# Reading a nanobody interface with a perlucin-like protein

The starting design is a 120-residue nanobody modelled against a perlucin-like protein from Neoheterodontei. Every structure and outcome here is computed rather than measured.

Target sequence: MFGVLVLLSLTGFGYSACPQGWQSDYGHCYQFNTSNRKTWTDAATACRYEDVRAHLVYIDSAEEDLYIVSKLKPLVDTGQSSDKLTSVWIGGEDPVEGAWQWYGTGDPIVEYTNWYPGQPDSGSGDHDEDCVCLVGNHNYLWQDHRCTEPMFYVCDME

Starting binder: QVQLQESGGGLVQAGGSLRLSCAASGSTSGIEVMGWYRQAPGKQRELVAAIIGEDHAQYANSVKGRFTISRDNAANTVYLQMNSLKPEDTAVYYCNVERRITRHRPEEYWGQGTQVTVSS

Co-folded model of the target and the binder:
């Protein structure tokens, strides 16, 4: 009965197409938003307004990280004097100091990370909770930043 | 806590109409998303329609043009008007509500479900 159990993955294989303008890969649909910059909260809301199942992307493996970066590289103009102009919001947040999590699930960000050296930098001391971005000028490594800063963003859904 | 009271399901012939209601009560401040999912026997539960805020509606492709979602914010009630019903619309329909207390994790609530049966 060796090959029949493998077919369970085929019966769970959806033929659900991604929404128009979204890219299908890795079992997900992604939208790469590099035309307008939004605060982290406005970006999260924009994902929901595209599809109620969508959210700012969670990155939980090196393979997913490399895919997202490969799609961002041709879209983001790097080498600019301000890192923020090359930055891209993802769904990581720190609502309790030092407890980084994916915002929609509350899952802790511990198994896979890709922080820029010296990050996260808790020294910001601001009144807003810190949020996670990819920084194009730093090879899309992760940094924490004020959630109110306008940045590009990536939406995801399964 | 939010309590959900669904009504309006039943048996209808193909081509007919039904209107589902779901009233939210209890701690209703911060309700941001209201919607309907359905599950037919042997299938995964699927989104039918959702409304974000006061007036941003989304629909599954299979129901676009036939179903209309609307919301009465004063009554904390969401409606699903289902027209031109087909046998494949037969399912248990679940009300779903998301209540946002902080900017991070919404609390999610589900109704007990109401049966819709469309006979040919």
């Amino acid at each position: 009965m060796f090959g029949v159990l493998v077919l369970l993955s085929l019966t769970g294989f959806g033929y659900s197409a991604c929404p128009q303008g979204w890219q299908s890969d890795y079992g997900h649909c992604y939208q790469f938003n590099t035309s307008n910059r939004k605060t982290w909260t406005d970006a999260a809301t924009a994902c929901r307004y595209e599809d109620v199942r969508a959210h700012l992307v969670y990155i939980d493996s090196a393979e997913e990280d490399l895919y997202i970066v490969s799609k961002l590289k041709p879209l983001v103009d790097t080498g600019q004097s301000s890192d923020k102009l090359t930055s891209v919001w993802i769904g990581g947040e720190d609502p309790v100091e030092g407890a980084w999590q994916w915002y929609g699930t509350g899952d802790p960000i511990v198994e896979y990370t890709n922080w820029y050296p010296g990050q996260p930098d808790s020294g910001s001391g601001d009144h807003d909770e810190d949020c996670v971005c990819l920084v194009g000028n730093h090879n899309y490594l992760w940094q924490d930043h004020r959630c109110t800063e306008p940045m590009f963003y990536v939406c995801d859904m399964e | 806590q939010v309590q959900l009271q669904e009504s309006g399901g039943g048996l209808v012939q193909a081509g007919g109409s039904l209107r589902l209601s779901c009233a939210a009560s209890g701690s209703t401040s911060g309700i941001e998303v209201m919607g309907w999912y359905r599950q037919a026997p042997g299938k995964q539960r699927e989104l039918v329609a959702a409304i974000i805020g006061e007036d941003h509606a989304q629909y599954a492709n299979s129901v676009k043009g036939r179903f209309t979602i609307s919301r009465d914010n004063a009554a904390n009630t969401v409606y699903l008007q289902m027209n031109s019903l087909k046998p494949e619309d037969t399912a248990v329909y679940y009300c779903n509500v998301e209540r946002r207390i902080t900017r991070h994790r919404p609390e999610e609530y589900w109704g007990q479900g109401t049966q819709v049966t469309v006979s040919s």

Numbering is sequential along each chain, not by an antibody scheme.

The binder's CDR2 and neighbouring framework lie against target R48, Y49, D51 and V52, where a helix gives way to a loop. In CDR3, binder E98 forms a salt bridge with target R48, while binder R103, H104 and R105 reach target loops at E93, P95, T105 and G106. Each mutant is built from and compared with the reference, the best design so far.

## 1. A50P

Problem: Binder A50, in CDR2, rests against target V52. What is the expected affinity change for A50P?

Solution: None to speak of, so the reference stays. Proline keeps the contact, although binder L47 loses its own with target V52. A compact nonpolar ring seems an adequate substitute for alanine.

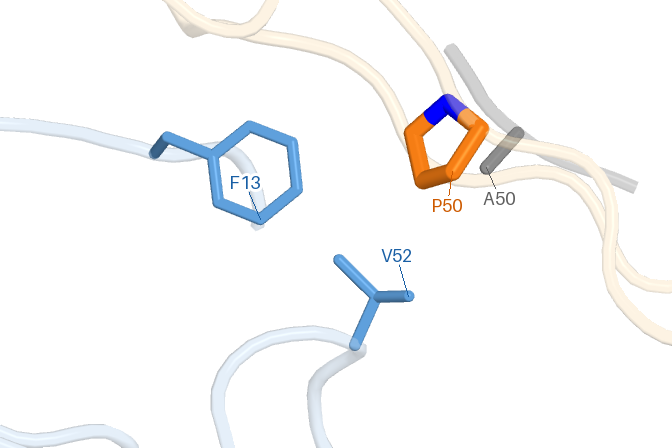
A50P near target F13 and V52, with the old side chain gray, the new one orange and target residues blue. Here and below, any dashes link polar atoms that lie close in one sampled model; some don't hold up in repeat predictions, and the text doesn't count them.

## 2. I52E/H56K/R100K

Problem: In CDR2, I52 packs against target R48, Y49 and V52, and H56 lies on target Y49, hydrogen-bonding to its backbone. CDR3's R100 sits near the like charge of target R48. Is I52E/H56K/R100K predicted to gain affinity?

Solution: No, predicted affinity falls, and the mutant has no reliable placement. Putting charge against nonpolar surface and removing the histidine ring are plausible costs, but the replacements cannot be judged separately.

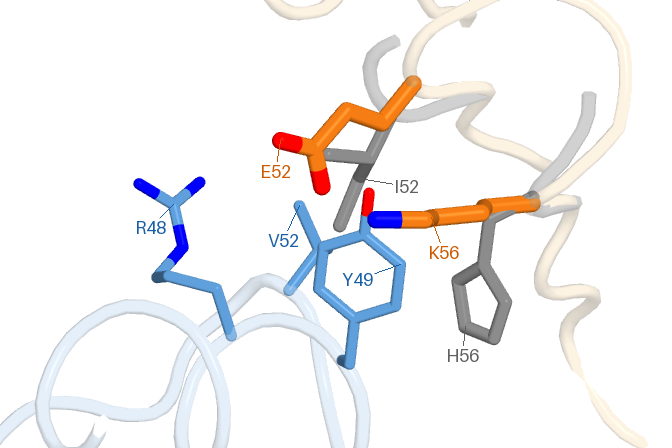
I52E and H56K superposed on the reference pose, with target R48, Y49 and V52.

## 3. A50T/R105K

Problem: Binder A50 touches target V52, and CDR3's R105 lies along target T105 and G106. If built, would A50T/R105K be expected to outbind the reference?

Solution: Probably not; it would fall short. No dependable pose emerges. Threonine brings a hydroxyl toward a nonpolar valine, and lysine lacks arginine's flat tip, so either could be responsible.

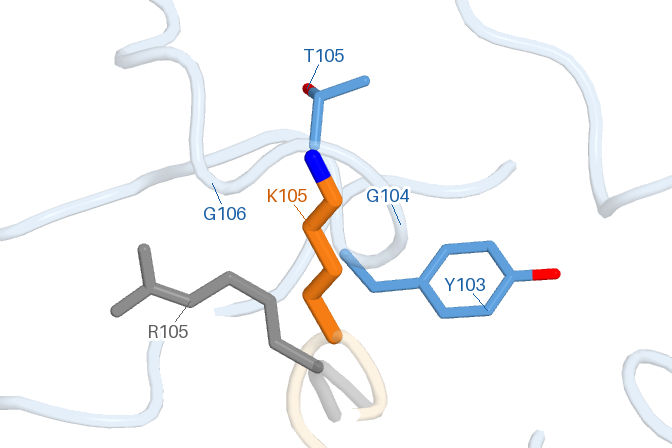
R105K superposed on the reference pose, with target Y103, G104, T105 and G106.

## 4. R103P

Problem: Binder R103, in CDR3, forms a salt bridge with target E93. What affinity change is expected for R103P?

Solution: An increase, and this mutant becomes the reference. Proline only grazes target T41, but binder H104 gains packing against target W40. The salt bridge is evidently dispensable in the model, and proline may stiffen the loop in a useful shape.

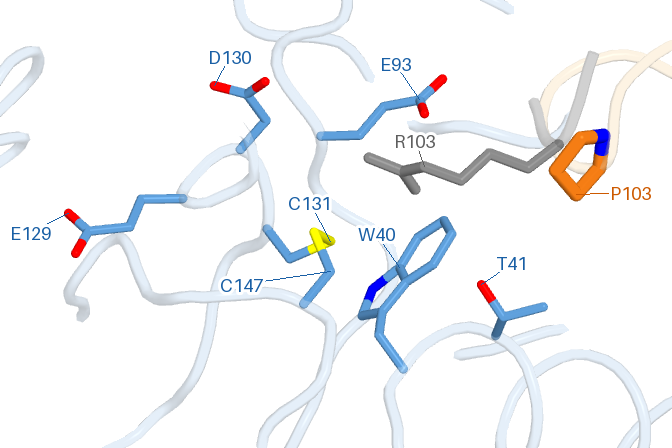
R103P with target W40, T41, E93, E129, D130, C131 and C147.

## 5. E32I

Problem: Binder E32, in CDR1, has no persistent contact with the target. Does E32I raise predicted affinity?

Solution: No, it lowers it. Isoleucine finds no lasting partner either, yet the binder shifts. Its H104 trades target W40 for P95, and its L47 loses contact with target R53. The contacts do not explain how position 32 causes this.

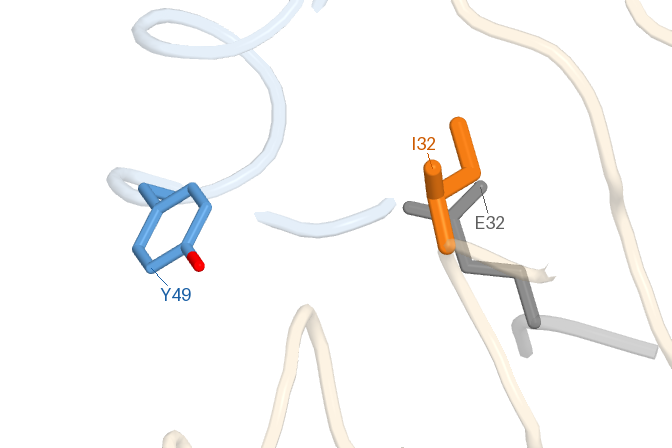
E32I with target Y49.

## 6. R100Y

Problem: In the current reference, binder R100 hydrogen-bonds to target T45. Would R100Y be expected to bind more tightly?

Solution: Probably not; the two are predicted to be even, and the reference stays. Tyrosine hydrogen-bonds to target R48 instead, and in the shifted pose binder R105 packs against target G104 and T105. Position 100 apparently does not need a positive charge.

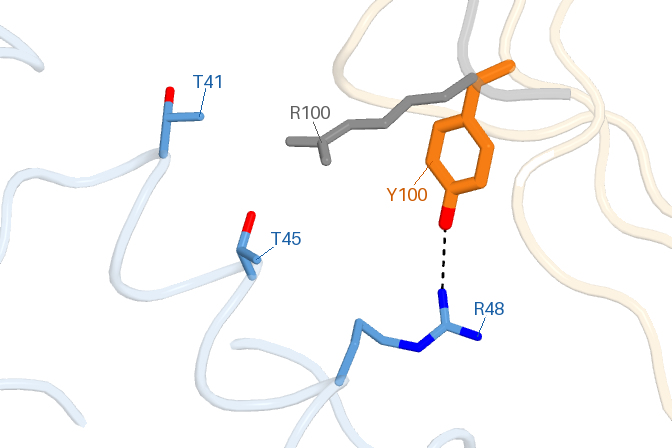
R100Y with target T41, T45 and R48.

## 7. I52M

Problem: Binder I52 sits against target R48, Y49 and V52. How is affinity expected to change with I52M?

Solution: It drops sharply, and the binder has no convincing placement. Methionine is also hydrophobic, but longer, unbranched and more flexible. This single replacement suggests that the patch selects for shape as well as nonpolar character.

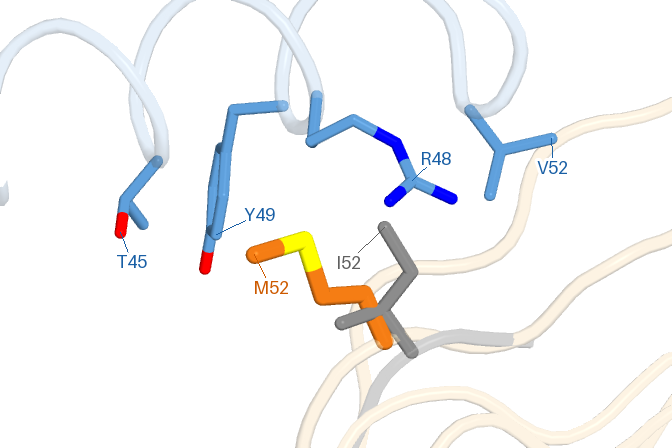
I52M with target T45, R48, Y49 and V52.

## 8. Q58R/P103W

Problem: CDR2's Q58 hydrogen-bonds to the backbone of target R48 and V52 and packs against target D51 and V52. Binder P103 brushes target T41. Is Q58R/P103W a predicted gain in affinity?

Solution: No, it is a large predicted loss, with no trustworthy pose. Arginine may be too long for glutamine's backbone bonds, while tryptophan adds bulk and removes proline's restraint on CDR3. Neither effect is isolated.

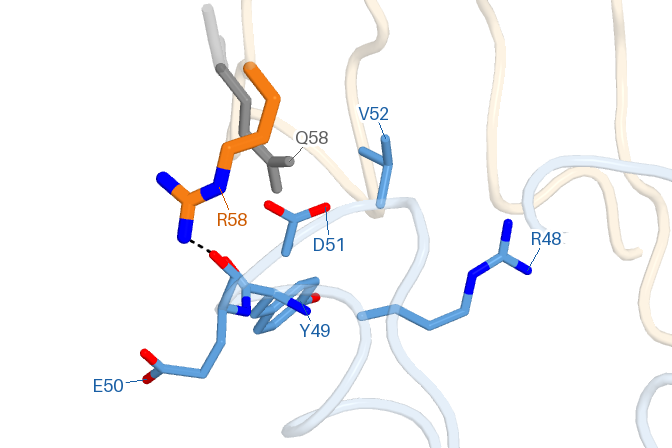
Q58R with target R48, Y49, E50, D51 and V52.

## 9. V33T

Problem: Binder V33, in CDR1, lightly touches target R48 and V52. Assuming V33T were built, would its predicted binding beat the reference?

Solution: Probably not; it comes out weaker. Threonine keeps the light contacts, but binder I52 loses target V52, and binder R100 comes near the positive charge of target R48. Since threonine and valine are similar in shape, the added polarity probably unsettles the neighbouring packing.

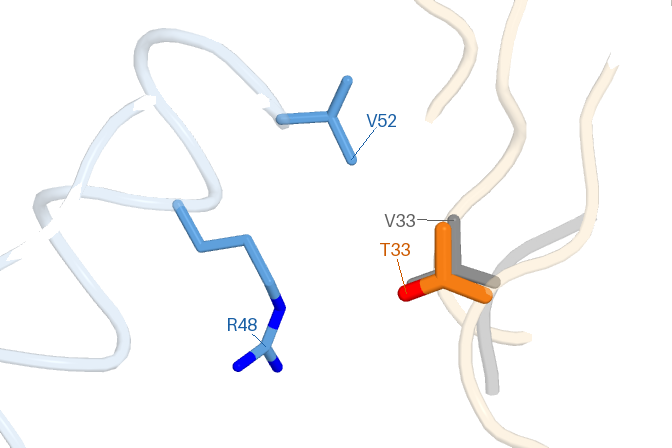
V33T with target R48 and V52.

## 10. E32D/I52K/R100W

Problem: Binder E32 has no regular partner, I52 covers target R48, Y49 and V52, and binder R100 bonds to target T45. What affinity change is expected for E32D/I52K/R100W?

Solution: A large decrease, and the placement becomes uncertain. Lysine at 52 is a reasonable suspect, since it brings positive charge toward target R48 and gives up branched packing. The result says little about the other two replacements individually.

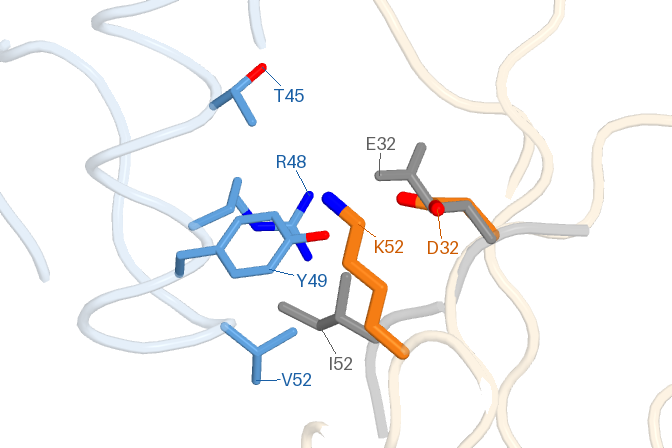
I52K and E32D superposed on the reference pose, with target T45, R48, Y49 and V52.

## 11. H56Y/Q58D/E98W

Problem: Binder H56 and Q58 bond to the target backbone at R48, Y49 and V52, while binder E98 pairs with the charge of target R48. Does H56Y/Q58D/E98W improve predicted affinity?

Solution: No, it reduces it greatly, leaving no credible pose. Tyrosine is larger than histidine, aspartate cannot donate hydrogen bonds as glutamine does, and tryptophan cannot form a salt bridge. Any of these could contribute.

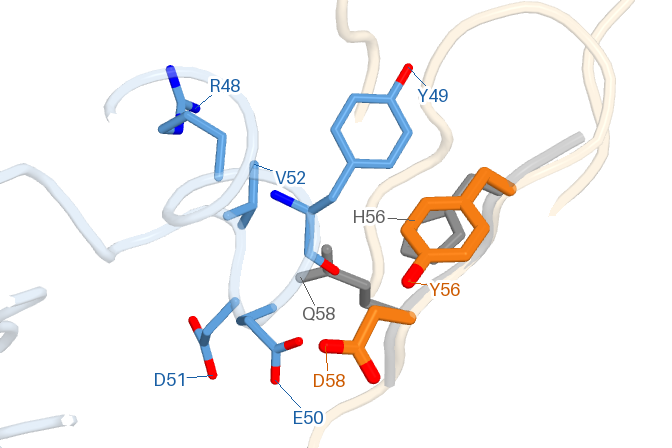
Q58D and H56Y superposed on the reference pose, with target R48, Y49, E50, D51 and V52.

## 12. A50L/R100W/R105K

Problem: Binder A50 meets target V52, binder R100 bonds to target T45, and binder R105 now skims target Y103 and G104. Would A50L/R100W/R105K be expected to outbind the reference?

Solution: Probably not; it would fall far short, and the model settles on no pose. Leucine may overfill the space beside target V52, although the two CDR3 replacements cannot be cleared of blame.

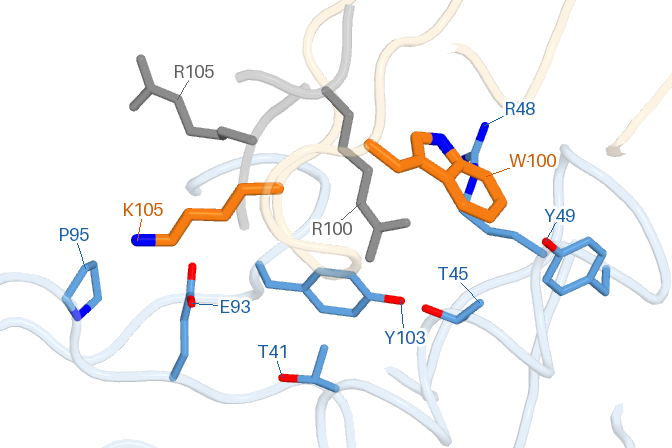
R100W and R105K with target T41, T45, R48, Y49, E93, P95 and Y103.

## 13. A50S

Problem: The methyl group of binder A50 lies against target V52. What is the expected effect of A50S on affinity?

Solution: A steep decrease, with no reliable placement. Serine adds only a hydroxyl, which probably sheds water without finding a partner. A preference for small nonpolar residues would fit this result, the tolerated proline, and the losses in mutants carrying threonine or leucine here.

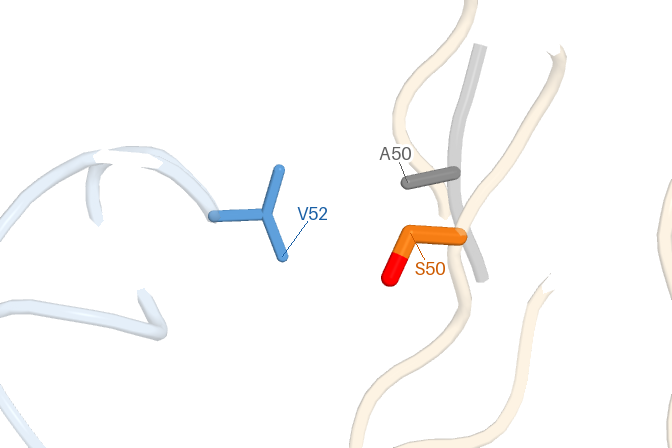
A50S with target V52.

## 14. E32D/V33L/I52N

Problem: Binder E32 makes no lasting contact, V33 grazes target R48 and V52, and binder I52 packs against both and target Y49. Is E32D/V33L/I52N predicted to gain affinity?

Solution: No, predicted affinity falls a long way, and the pose is unresolved. Asparagine makes a packing position polar, and leucine at 33 may crowd it. Their shares, and that of D32, remain unknown.

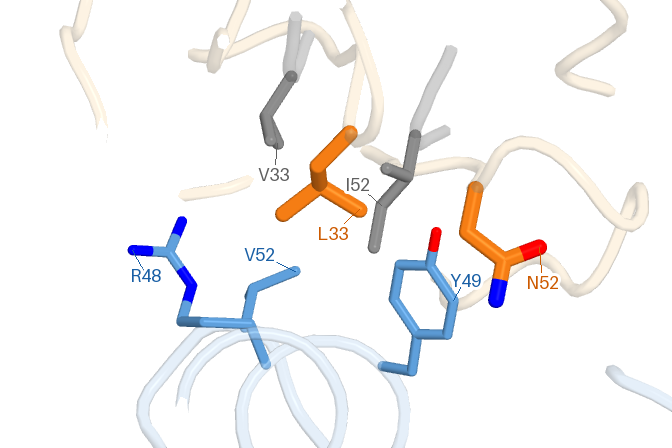
I52N and V33L with target R48, Y49 and V52.

## 15. E32D/A57K/P106L

Problem: Binder E32 in CDR1, A57 in CDR2 and P106 in CDR3 all lack stable target contacts. If built, would E32D/A57K/P106L be expected to beat the reference?

Solution: Most likely, yes, and all three replacements carry forward. D32 and K57 still have no steady partners, but L106 packs against target G104 and forms a backbone-to-backbone hydrogen bond with it. As the pose shifts, binder V33 packs against target V52, binder R100 bonds to target Y103, and binder H104 trades target W40 for P95.

Replacing proline provides a backbone NH, which may let CDR3 pair with the target loop. No mutant tests P106L alone, however.

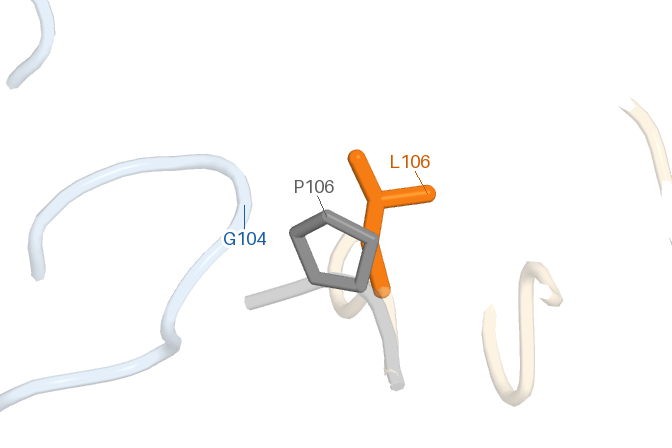
P106L with target G104, the earlier binder superposed on the mutant's pose.

## 16. I52L/R100W

Problem: Binder I52 packs against target R48, Y49 and V52, and binder R100 now hydrogen-bonds to target Y103. What affinity change is expected for I52L/R100W?

Solution: An increase, making this mutant the reference. Leucine keeps target R48 and Y49 but releases V52, while tryptophan packs against target Y103 and G104. Binder D32 gains a salt bridge with target R48, and binder L106 loses its packing on target G104.

Leucine preserves a branched nonpolar shape, and removing R100's charge may help D32 pair with target R48, though neither replacement is tested alone. R100W also appears in mutants 10 and 12, so its value may depend on the accompanying replacements or the shifted pose.

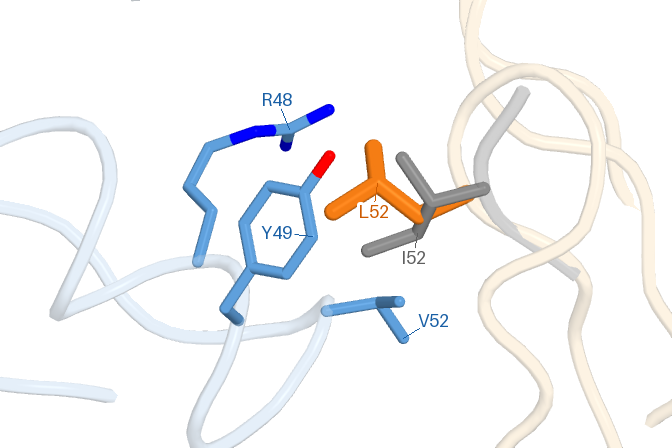
I52L with target R48, Y49 and V52, the earlier binder superposed on the mutant's pose.

## 17. H56I/Q58V/R105Q

Problem: Binder H56 and Q58 hydrogen-bond to the target backbone at R48, Y49 and V52, and binder R105 rests on target T105. Does H56I/Q58V/R105Q raise predicted affinity?

Solution: No, it lowers it greatly, and the binder adopts a different pose. I56 lies against target V69, K73, N139 and Y140, V58 meets target A62, D65 and L66, and Q105 has no steady contact. Neither new CDR2 side chain can hydrogen-bond, which probably removes an anchor, though R105Q may contribute.

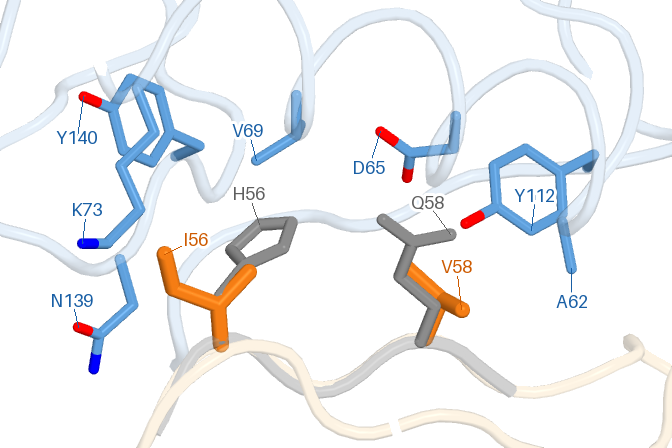
Q58V and H56I with target A62, D65, V69, K73, Y112, N139 and Y140, the earlier binder superposed on the mutant's pose.

## What the predictions favor

The best design is mutant 16, carrying E32D/I52L/A57K/R100W/R103P/P106L. It is predicted to bind far better than the start, with moderate confidence in the modelled interface.

Final binder: QVQLQESGGGLVQAGGSLRLSCAASGSTSGIDVMGWYRQAPGKQRELVAAILGEDHKQYANSVKGRFTISRDNAANTVYLQMNSLKPEDTAVYYCNVERWITPHRLEEYWGQGTQVTVSS

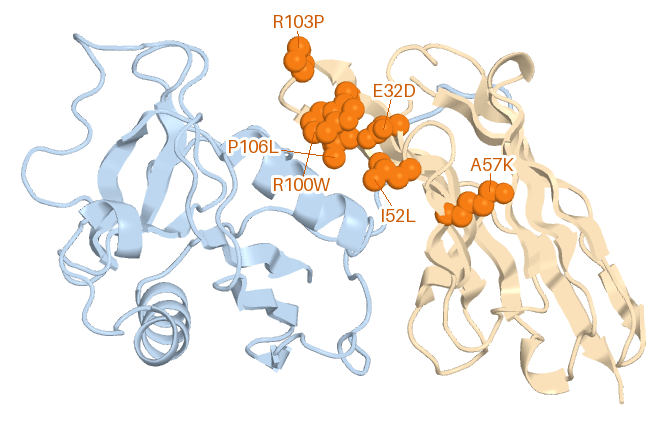
The final complex, with the target pale blue, the binder pale orange and side chains that differ from the start as orange spheres.

Around target R48, Y49 and V52, the predictions favor closely fitted nonpolar residues: valine at binder 33, alanine or proline at 50, and leucine or isoleucine at 52. Beside them, binder H56 and Q58 bond to the target backbone, and the acidic D32 and E98 pair with target R48. Positions 56, 58 and 98 change only in combinations, so their individual importance is less certain.

In CDR3, the favored arrangement has proline at 103, tryptophan at 100 against target Y103 and G104, and histidine at 104 against target E93 and P95. The backbones of binder H104 and L106 both bond to target G104, while binder R105 rests on target T105.

The predictions argue against hydroxyls at binder 33 or 50, methionine at 52 and isoleucine at 32. With less certainty, they also disfavor bulk at 50, polar or charged residues at 52, and giving up the hydrogen-bonding histidine and glutamine at 56 and 58.